# Nanobody substitutions against an Alkalispirochaeta phosphatase-domain protein

The target is a tyrosine specific protein phosphatases domain-containing protein from Alkalispirochaeta.

Target sequence: MRNWNNKLFMDAMPGRYSPLDRWIAEIAENQIDIVVCLASDGEIRKKSPAYAALREKKQILTDQMRLPVGDRGVVLKELPIQDFAAPAADETDQFWLLATELARRIDEGFRVFIHCAAGIGRTGLLAVAVLMMTGMGRKEALEEISRAGSGPETSEQKSLLEAGSTL

Starting nanobody (both chains are numbered sequentially): QVQLQESGGGLVQAGGSLRLSCAASGSTSIAFYYDWDRQAPGKQRELVATIFKRGGALYADSVKGRFTISRDNAKNTVYLQMNSLKPEDTAVYYCNALIRTDDGRPSYYWGQGTQVTVSS

Predicted complex (target, then binder):
Amino acid sequence: MRNWNNKLFMDAMPGRYSPLDRWIAEIAENQIDIVVCLASDGEIRKKSPAYAALREKKQILTDQMRLPVGDRGVVLKELPIQDFAAPAADETDQFWLLATELARRIDEGFRVFIHCAAGIGRTGLLAVAVLMMTGMGRKEALEEISRAGSGPETSEQKSLLEAGSTL
Amino acid sequence: QVQLQESGGGLVQAGGSLRLSCAASGSTSIAFYYDWDRQAPGKQRELVATIFKRGGALYADSVKGRFTISRDNAKNTVYLQMNSLKPEDTAVYYCNALIRTDDGRPSYYWGQGTQVTVSS
């Protein structure tokens, strides 16, 4: 897993380019508390059948969706974004609320893993937004996530981040 | 030392209204943003609303259209106007803020909470 400051982790879809069991081990090794999925169910079934099968075992505990990985399970957050796109116009508020919640969880000491399909564009988009919600400026957040190997790839993704800096 | 203090909670009938306040003390800096969270018994804390320095506001779907967040920067205070209250809105409501003090980087601060109880 690539990461920022050992708090915000980024990679491709679990089980896509390496065995799913390796990702499960990395979740435990990095003490990940929250997994954020930006890929649709259709993408997951197509690109990682092993991960799709694991997700069938998700369960609600204390009003939180959890995956049964590690000793305590991980909280699963979902916000599907179309590949090479920004969130739909009616999901923009949910996107920034998610980024704000994740920033606070990181400040509280929780560790967060974000993935899409490749772990670059959509993953980088949310990762930059999370750093912005810690009070970091947009340009600095872009540079930090770029060092971790991720970042927005489209003009729409970049424009969303510009709009967030004026909030 | 920055402190956040919530007030305005209480018991209200379903369909009623309450206005929560949260005053920030110990800093003259304007908060980057304020959040309101809530936590019902046996449930996880959830983000209810956020208001940014320039007045942009975000709401959880469960409260959109019923709750209004606002802020008064001169008083370092955030408000939550809660209308059309439902029993499922029963929770302890927490105020949070991201504030930069004169001597430091931005940091989160949170209050101790105020109880809101909505009877059916």

All structures and outcomes here are computed predictions, and none is a measurement of binding.

## CDR2 and the neighbouring CDR1

Trial 1 combines F52→N, K53→R and L58→S in the binder's CDR2, and the variant ranks lower than the starting design. Originally, F52 rests against the target's M133 and L167, K53 just grazes L167, and L58 lies across the target's D93, W96 and L97. The variant cannot be placed with confidence, so its contacts are unknown. Small polar residues plausibly cover this largely hydrophobic surface poorly, but the effects cannot be separated. The starting design remains the running best.

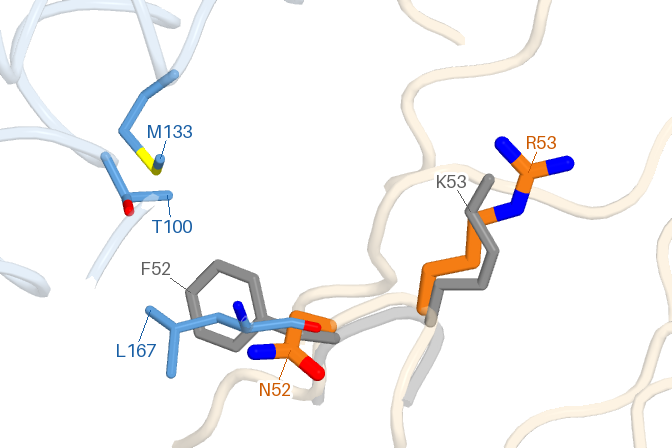
F52→N and K53→R near target T100, M133 and L167, with the variant laid onto the earlier pose and old side chains in gray, new ones in orange and target residues in blue. Dashes in these pictures mark polar contacts in a single prediction; the text counts only contacts that most of the models share.

Trial 2 makes a single CDR2 substitution, G56→Y, which is predicted to improve binding greatly. Glycine has no side chain and makes no lasting contact here. Tyrosine hydrogen-bonds to the target's D93 and leans against its L167. The gain probably comes from meeting a polar group and a nonpolar surface with one side chain. Elsewhere, binder D35 gains a salt bridge to target R104, which may also help. This variant becomes the running best.

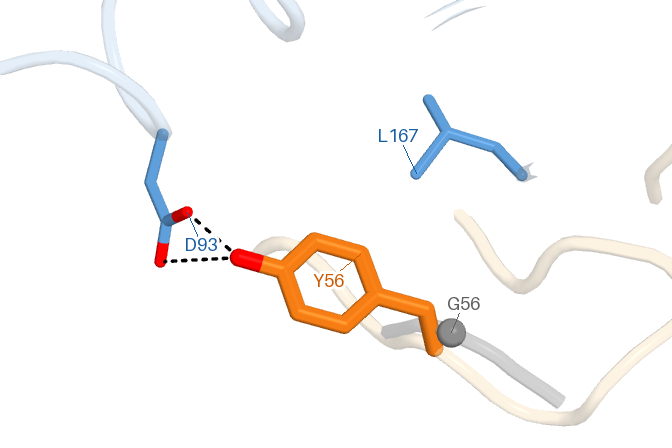
G56→Y with target D93 and L167.

In trial 3, Y33→H in CDR1 comes out ahead in the prediction. The tyrosine sits against the target's T100 and M133 and hydrogen-bonds to the M133 backbone, whereas the smaller histidine only brushes those residues. The contacts do not explain the gain, a reminder that touching more of the target need not make a design better. H33 is carried forward.

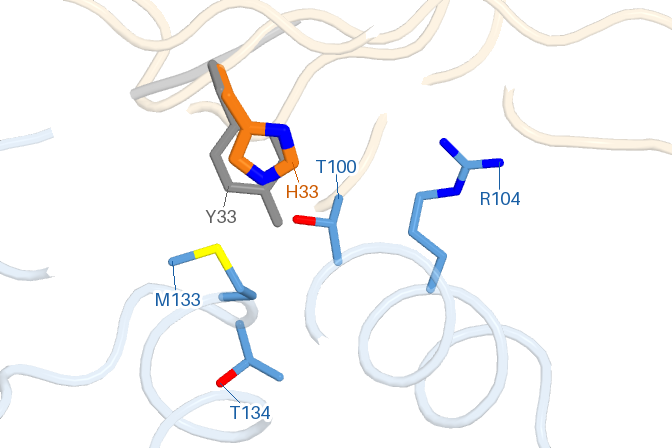
Y33→H among target T100, R104, M133 and T134.

## Contacts across the CDR loops

Trial 4 brings together F52→L and L58→G in CDR2 and Y108→R in CDR3. By the model, the variant is far less likely to bind than the running best. Leucine at 52 keeps the target's L167 but loses M133, and glycine at 58 leaves only a faint touch on the target's L97.

Binder Y108 lies against target R104 and D107 and hydrogen-bonds to the M133 backbone. Arginine gives up that bond and forms a salt bridge with D107, but also brings its positive charge close to R104. Lost packing and charge repulsion could both contribute, and none of the substitutions is kept.

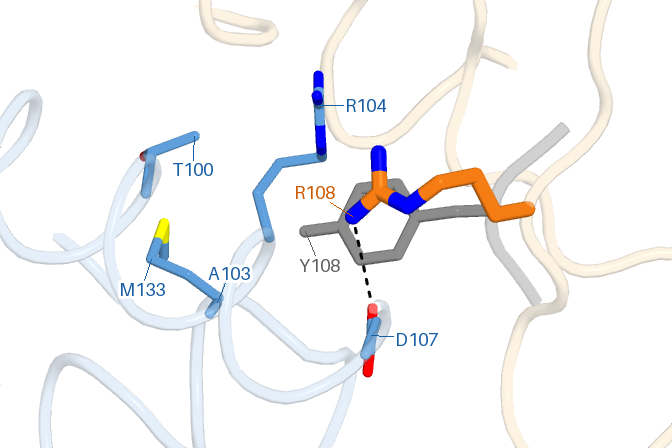
Y108→R near target R104, D107 and M133.

Trial 5 introduces H33→R in CDR1, F52→Y in CDR2 and P106→F in CDR3, and the combination ranks higher. Where histidine makes only glancing contact, R33 settles against the target's T100 and hydrogen-bonds to the M133 backbone. Y52 keeps the phenylalanine's contacts with target M133 and L167 and adds a hydrogen bond to T100. F106 rests on target G135, as the proline does.

Around them, binder F32 gains contact with target M133, Y56 with target W96, and binder R54 forms a backbone-to-backbone hydrogen bond with L167. Adding hydrogen bonds while preserving nonpolar contact is a plausible source of the gain, though the credit belongs to the group. All three substitutions enter the running best.

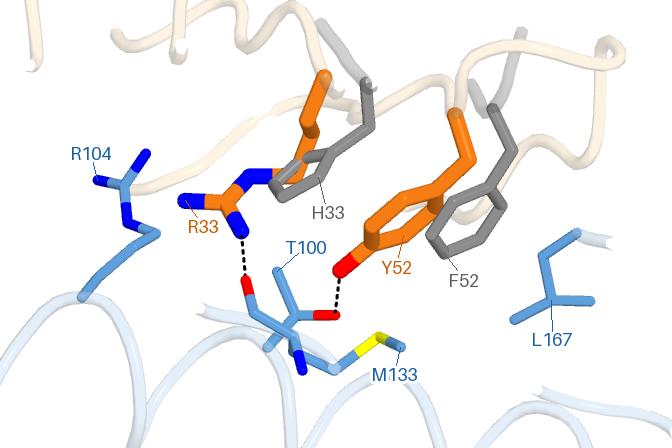
F52→Y and H33→R with target T100, R104, M133 and L167.

With Y56→L, L58→M and F106→H, trial 6 falls far behind in the prediction. Leucine at 56 still reaches the target's L167, but it cannot hydrogen-bond to D93 and no longer meets W96. Methionine at 58 keeps W96 and L97 while also letting go of D93. Histidine at 106 stays on target G135. The weakened hold around D93 may be responsible, although no substitution is tested alone here. The running best is unchanged.

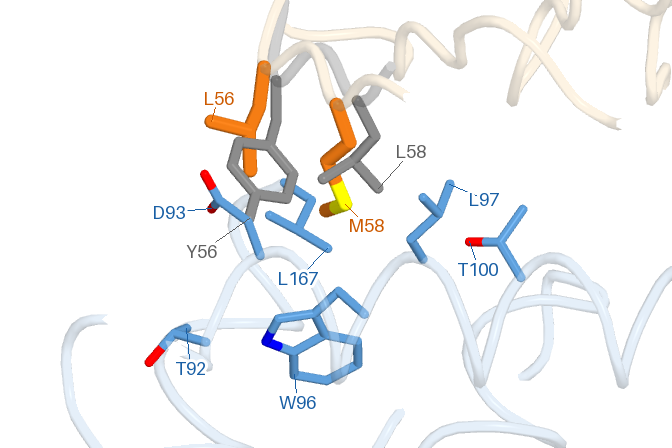
L58→M and Y56→L near target D93, W96, L97 and L167.

## Around target R104 and D93

Trial 7 reverses a charge in CDR1 with D35→R and is predicted to impair binding severely. The binder's aspartate lies against target R104 and forms a salt bridge with it. With arginine, the model finds no reliable arrangement of the complex. The likely reason is that an attraction has been replaced by repulsion from a bulkier, positive side chain. D35 stays.

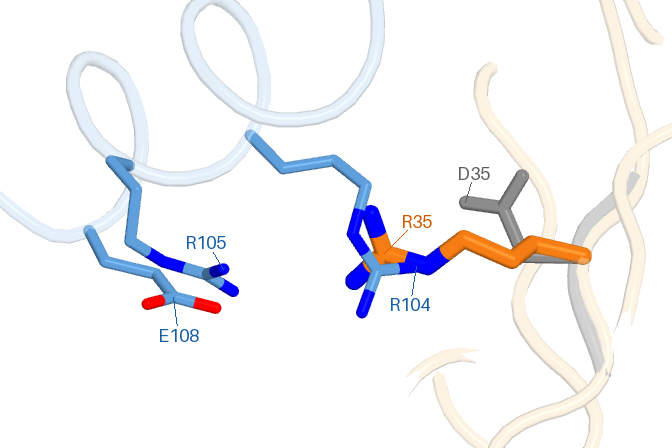
D35→R near target R104, R105 and E108, with the variant laid onto the earlier pose.

Trial 8 tries F32→M, Y56→K and F106→E, and the result ranks lower than the running best. Binder F32 covers the target's M133 and G135, while methionine scarcely reaches G135. Lysine at 56 turns the hydrogen bond with target D93 into a salt bridge and keeps L167, but loses W96. Glutamate at 106 remains on G135. The new charge pair may not make up for the lost aromatic packing, since exposed salt bridges compete with water and often contribute little. The variant is set aside.

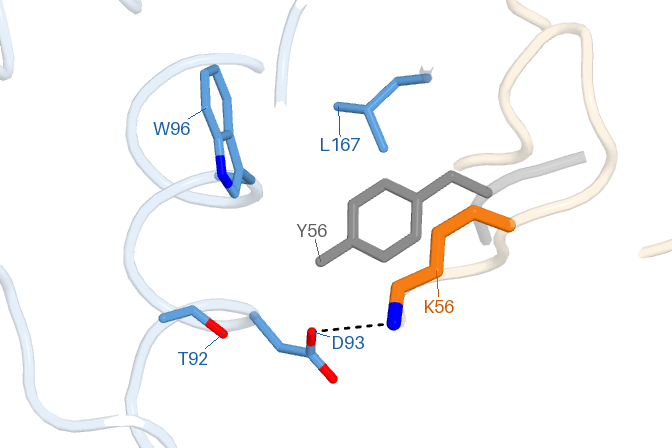
Y56→K with target D93, W96 and L167.

In trial 9, D35→V leaves the nanobody less likely to bind, by the model. Valine still touches target R104, but having no charge, it cannot form the aspartate's salt bridge. Binder L47 also slips off R104. Together with trial 7, this suggests that the negative charge matters: removing it is costly, and reversing it costs more. The running best keeps its aspartate.

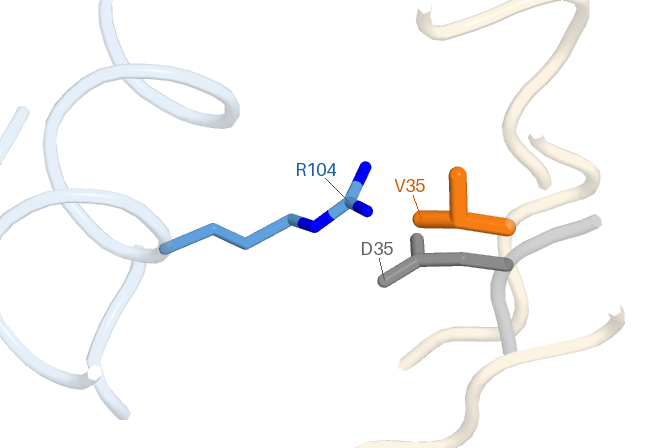
D35→V beside target R104.

## Around target T100, M133 and L167

Trial 10 combines D35→E, Y52→R and F106→A, and it ranks much lower. Glutamate preserves both the packing and the salt bridge with target R104. Arginine at 52 still lies against the target's M133 and L167, but exchanges the hydrogen bond to T100 for one to the backbone of target G164. Alanine at 106 barely reaches the target's T134 and G135. The changes at 52 and 106 are the more visible suspects, yet glutamate's extra length could matter too. None is carried forward.

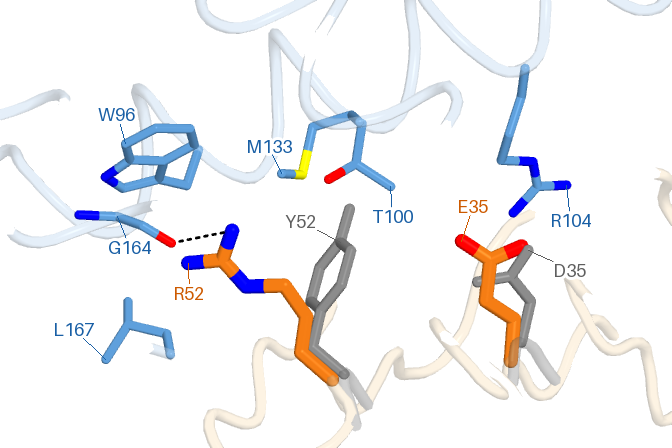
Y52→R and D35→E with target T100, R104, M133, G164 and L167.

Trial 11 changes only Y52→D, which is predicted to impair binding. The short, charged aspartate loses the hydrogen bond to target T100 and the packing on M133 and L167, leaving just a light touch on target T166. Binder F32 loses M133 as well. This site appears to suit a large ring that can span the nonpolar side chains and bring a hydroxyl to T100. Y52 is retained.

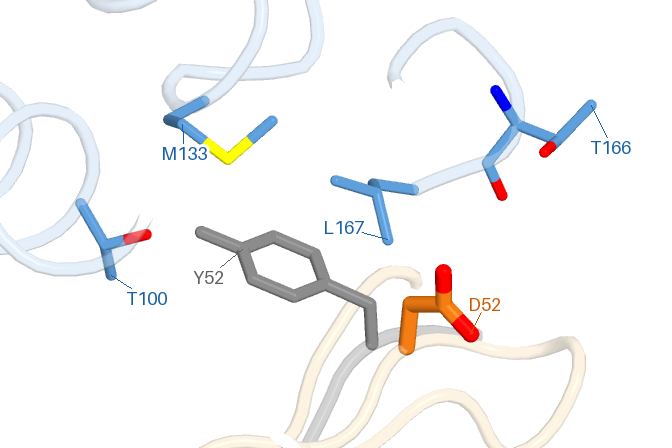
Y52→D near target T100, M133, T166 and L167.

R33→L, in trial 12, comes out far behind in the prediction. Leucine hardly touches the target's T100 and has no side-chain donor for the hydrogen bond to the M133 backbone. Binder F32 also loses target G135, and binder R54 loses its backbone bond with L167. Arginine's reach and polar tip may help seat the surrounding loops, although trial 3 shows that the bond to M133 cannot be the whole explanation. R33 stays.

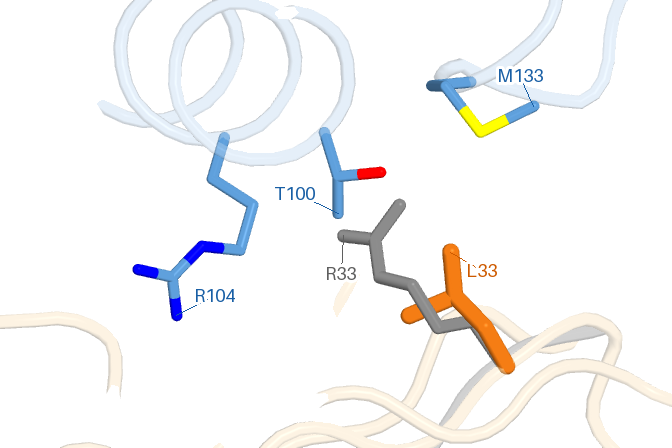
R33→L with target T100, R104 and M133.

Trial 13 swaps one aromatic residue for another, Y56→W, and the model finds the variant much less likely to bind. Tryptophan keeps the contacts with target W96 and L167, but the hydrogen bond to D93 disappears, as does binder R54's backbone bond with L167. Binder R33 also ends up near the like-charged target R104. A large ring alone therefore seems insufficient: tyrosine's shape and the placement of its hydroxyl probably both count. The running best keeps Y56.

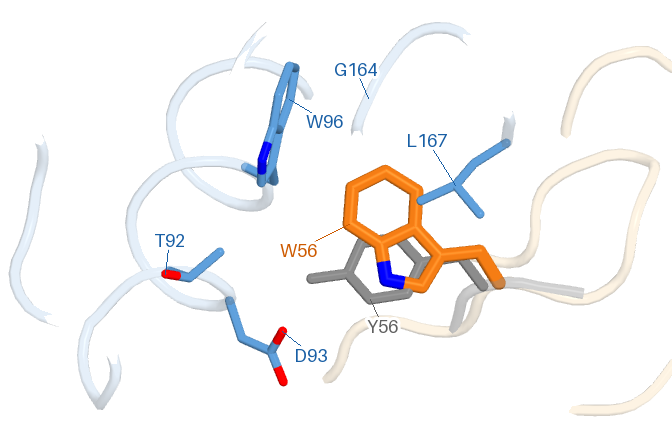
Y56→W near target D93, W96, G164 and L167.

Trial 14 makes F32→L, Y56→R and, in CDR3, I99→Y. Together they are predicted to impair binding sharply. Leucine at 32 loses the target's M133 and G135. Arginine at 56, like the earlier lysine, forms a salt bridge with target D93 and keeps L167 but gives up W96. Neither residue at binder position 99 makes sustained contact, though neighbouring L98 loses target T134. As in trial 8, positions 32 and 56 change together, so their costs cannot be told apart. The variant is dropped.

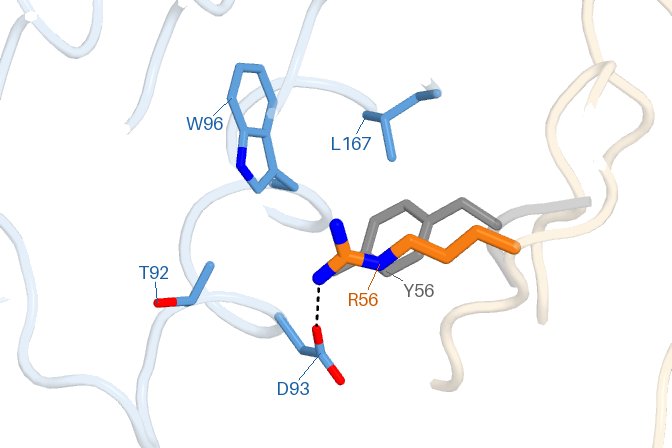
Y56→R with target D93, W96 and L167.

Trial 15 restores the starting residue with R33→Y and ranks far lower than the running best. Tyrosine keeps the contact with target T100 and the hydrogen bond to the M133 backbone, and even adds packing on M133, so its own contacts do not explain the drop. Elsewhere, binder L47 loses target R104, R54 loses its backbone bond with L167, and Y56 loses W96. The rigid ring may shift how the nanobody sits, which would also fit histidine's advantage in trial 3. Arginine is kept.

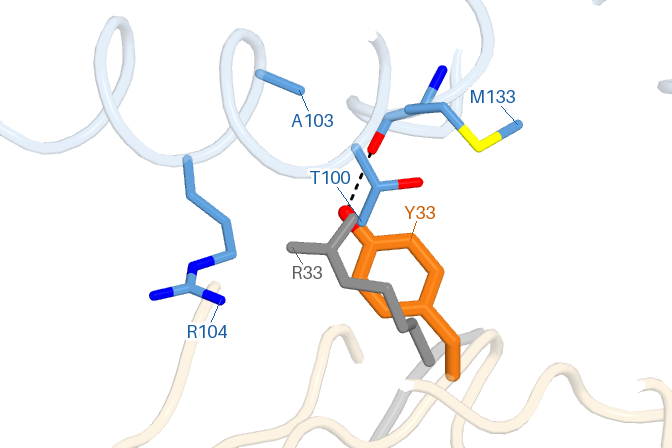
R33→Y among target T100, A103, R104 and M133.

## CDR3 and target T134

In trial 16, L98→P comes out behind in the prediction. The binder's leucine rests on target T134, while proline makes no persistent contact, and binder F32 picks up T134 instead. Proline has a shorter reach and constrains the backbone, so either lost packing or an altered CDR3 shape could account for the result. L98 stays.

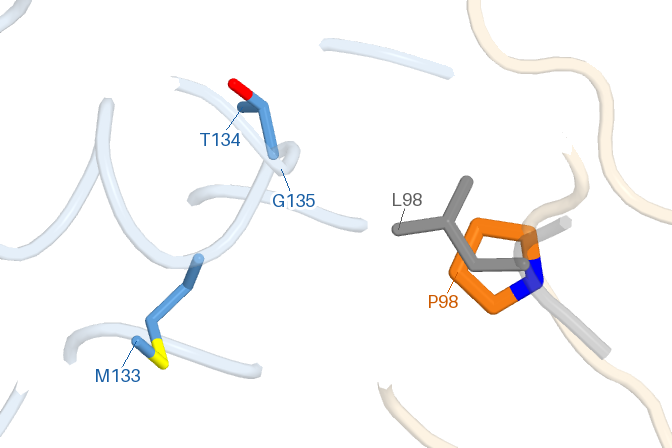
L98→P near target M133, T134 and G135.

## The complex as a whole

The best design overall is the one from trial 5, which differs from the start by Y33→R, F52→Y, G56→Y and P106→F. It ranks far higher than the starting nanobody, and its interface is predicted with confidence.

Final nanobody: QVQLQESGGGLVQAGGSLRLSCAASGSTSIAFRYDWDRQAPGKQRELVATIYKRGYALYADSVKGRFTISRDNAKNTVYLQMNSLKPEDTAVYYCNALIRTDDGRFSYYWGQGTQVTVSS

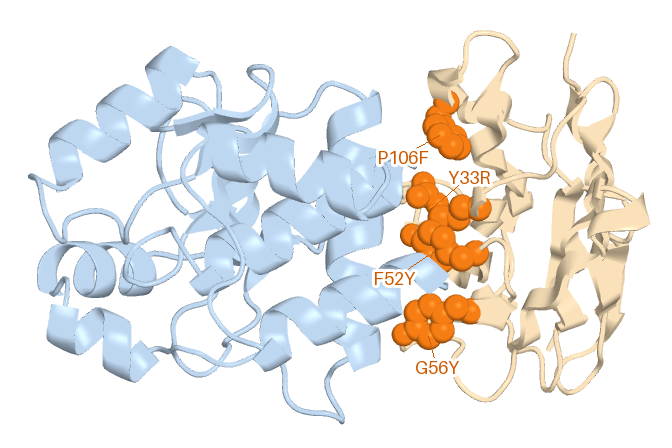
The final complex, with the target in pale blue, the binder in pale orange and the side chains that differ from the start as orange spheres.

## What the target wants from a binder

Over the target's W96, L97, M133 and L167, the predictions favor nonpolar coverage combined with well-placed hydrogen bonds. The clearest case is tyrosine at binder position 56, which bonds to target D93 and does far better than glycine or tryptophan. Tyrosine at 52 plays a similar role with target T100, although its advantage over phenylalanine is never isolated. Leucine at 58 completes this patch, and every variant replacing it ranks lower, always with other substitutions present.

At target R104, the predictions favor negative charge, supplied by binder D35 alongside framework D37. At binder position 33 they favor arginine, reaching target T100 and the M133 backbone, over leucine or tyrosine. Leucine is preferred to proline at 98, against target T134. Binder F32 and F106 cover target G135, and Y108 meets target D107, but their individual value is less certain.

The predictions argue against a positive or nonpolar residue at 35, a short acidic one at 52, and giving up aromatic packing for a salt bridge at 56, though that last exchange is seen only in combinations. They also caution against judging a substitution only by its own contacts, since a side chain can keep its partners while the interface around it loosens.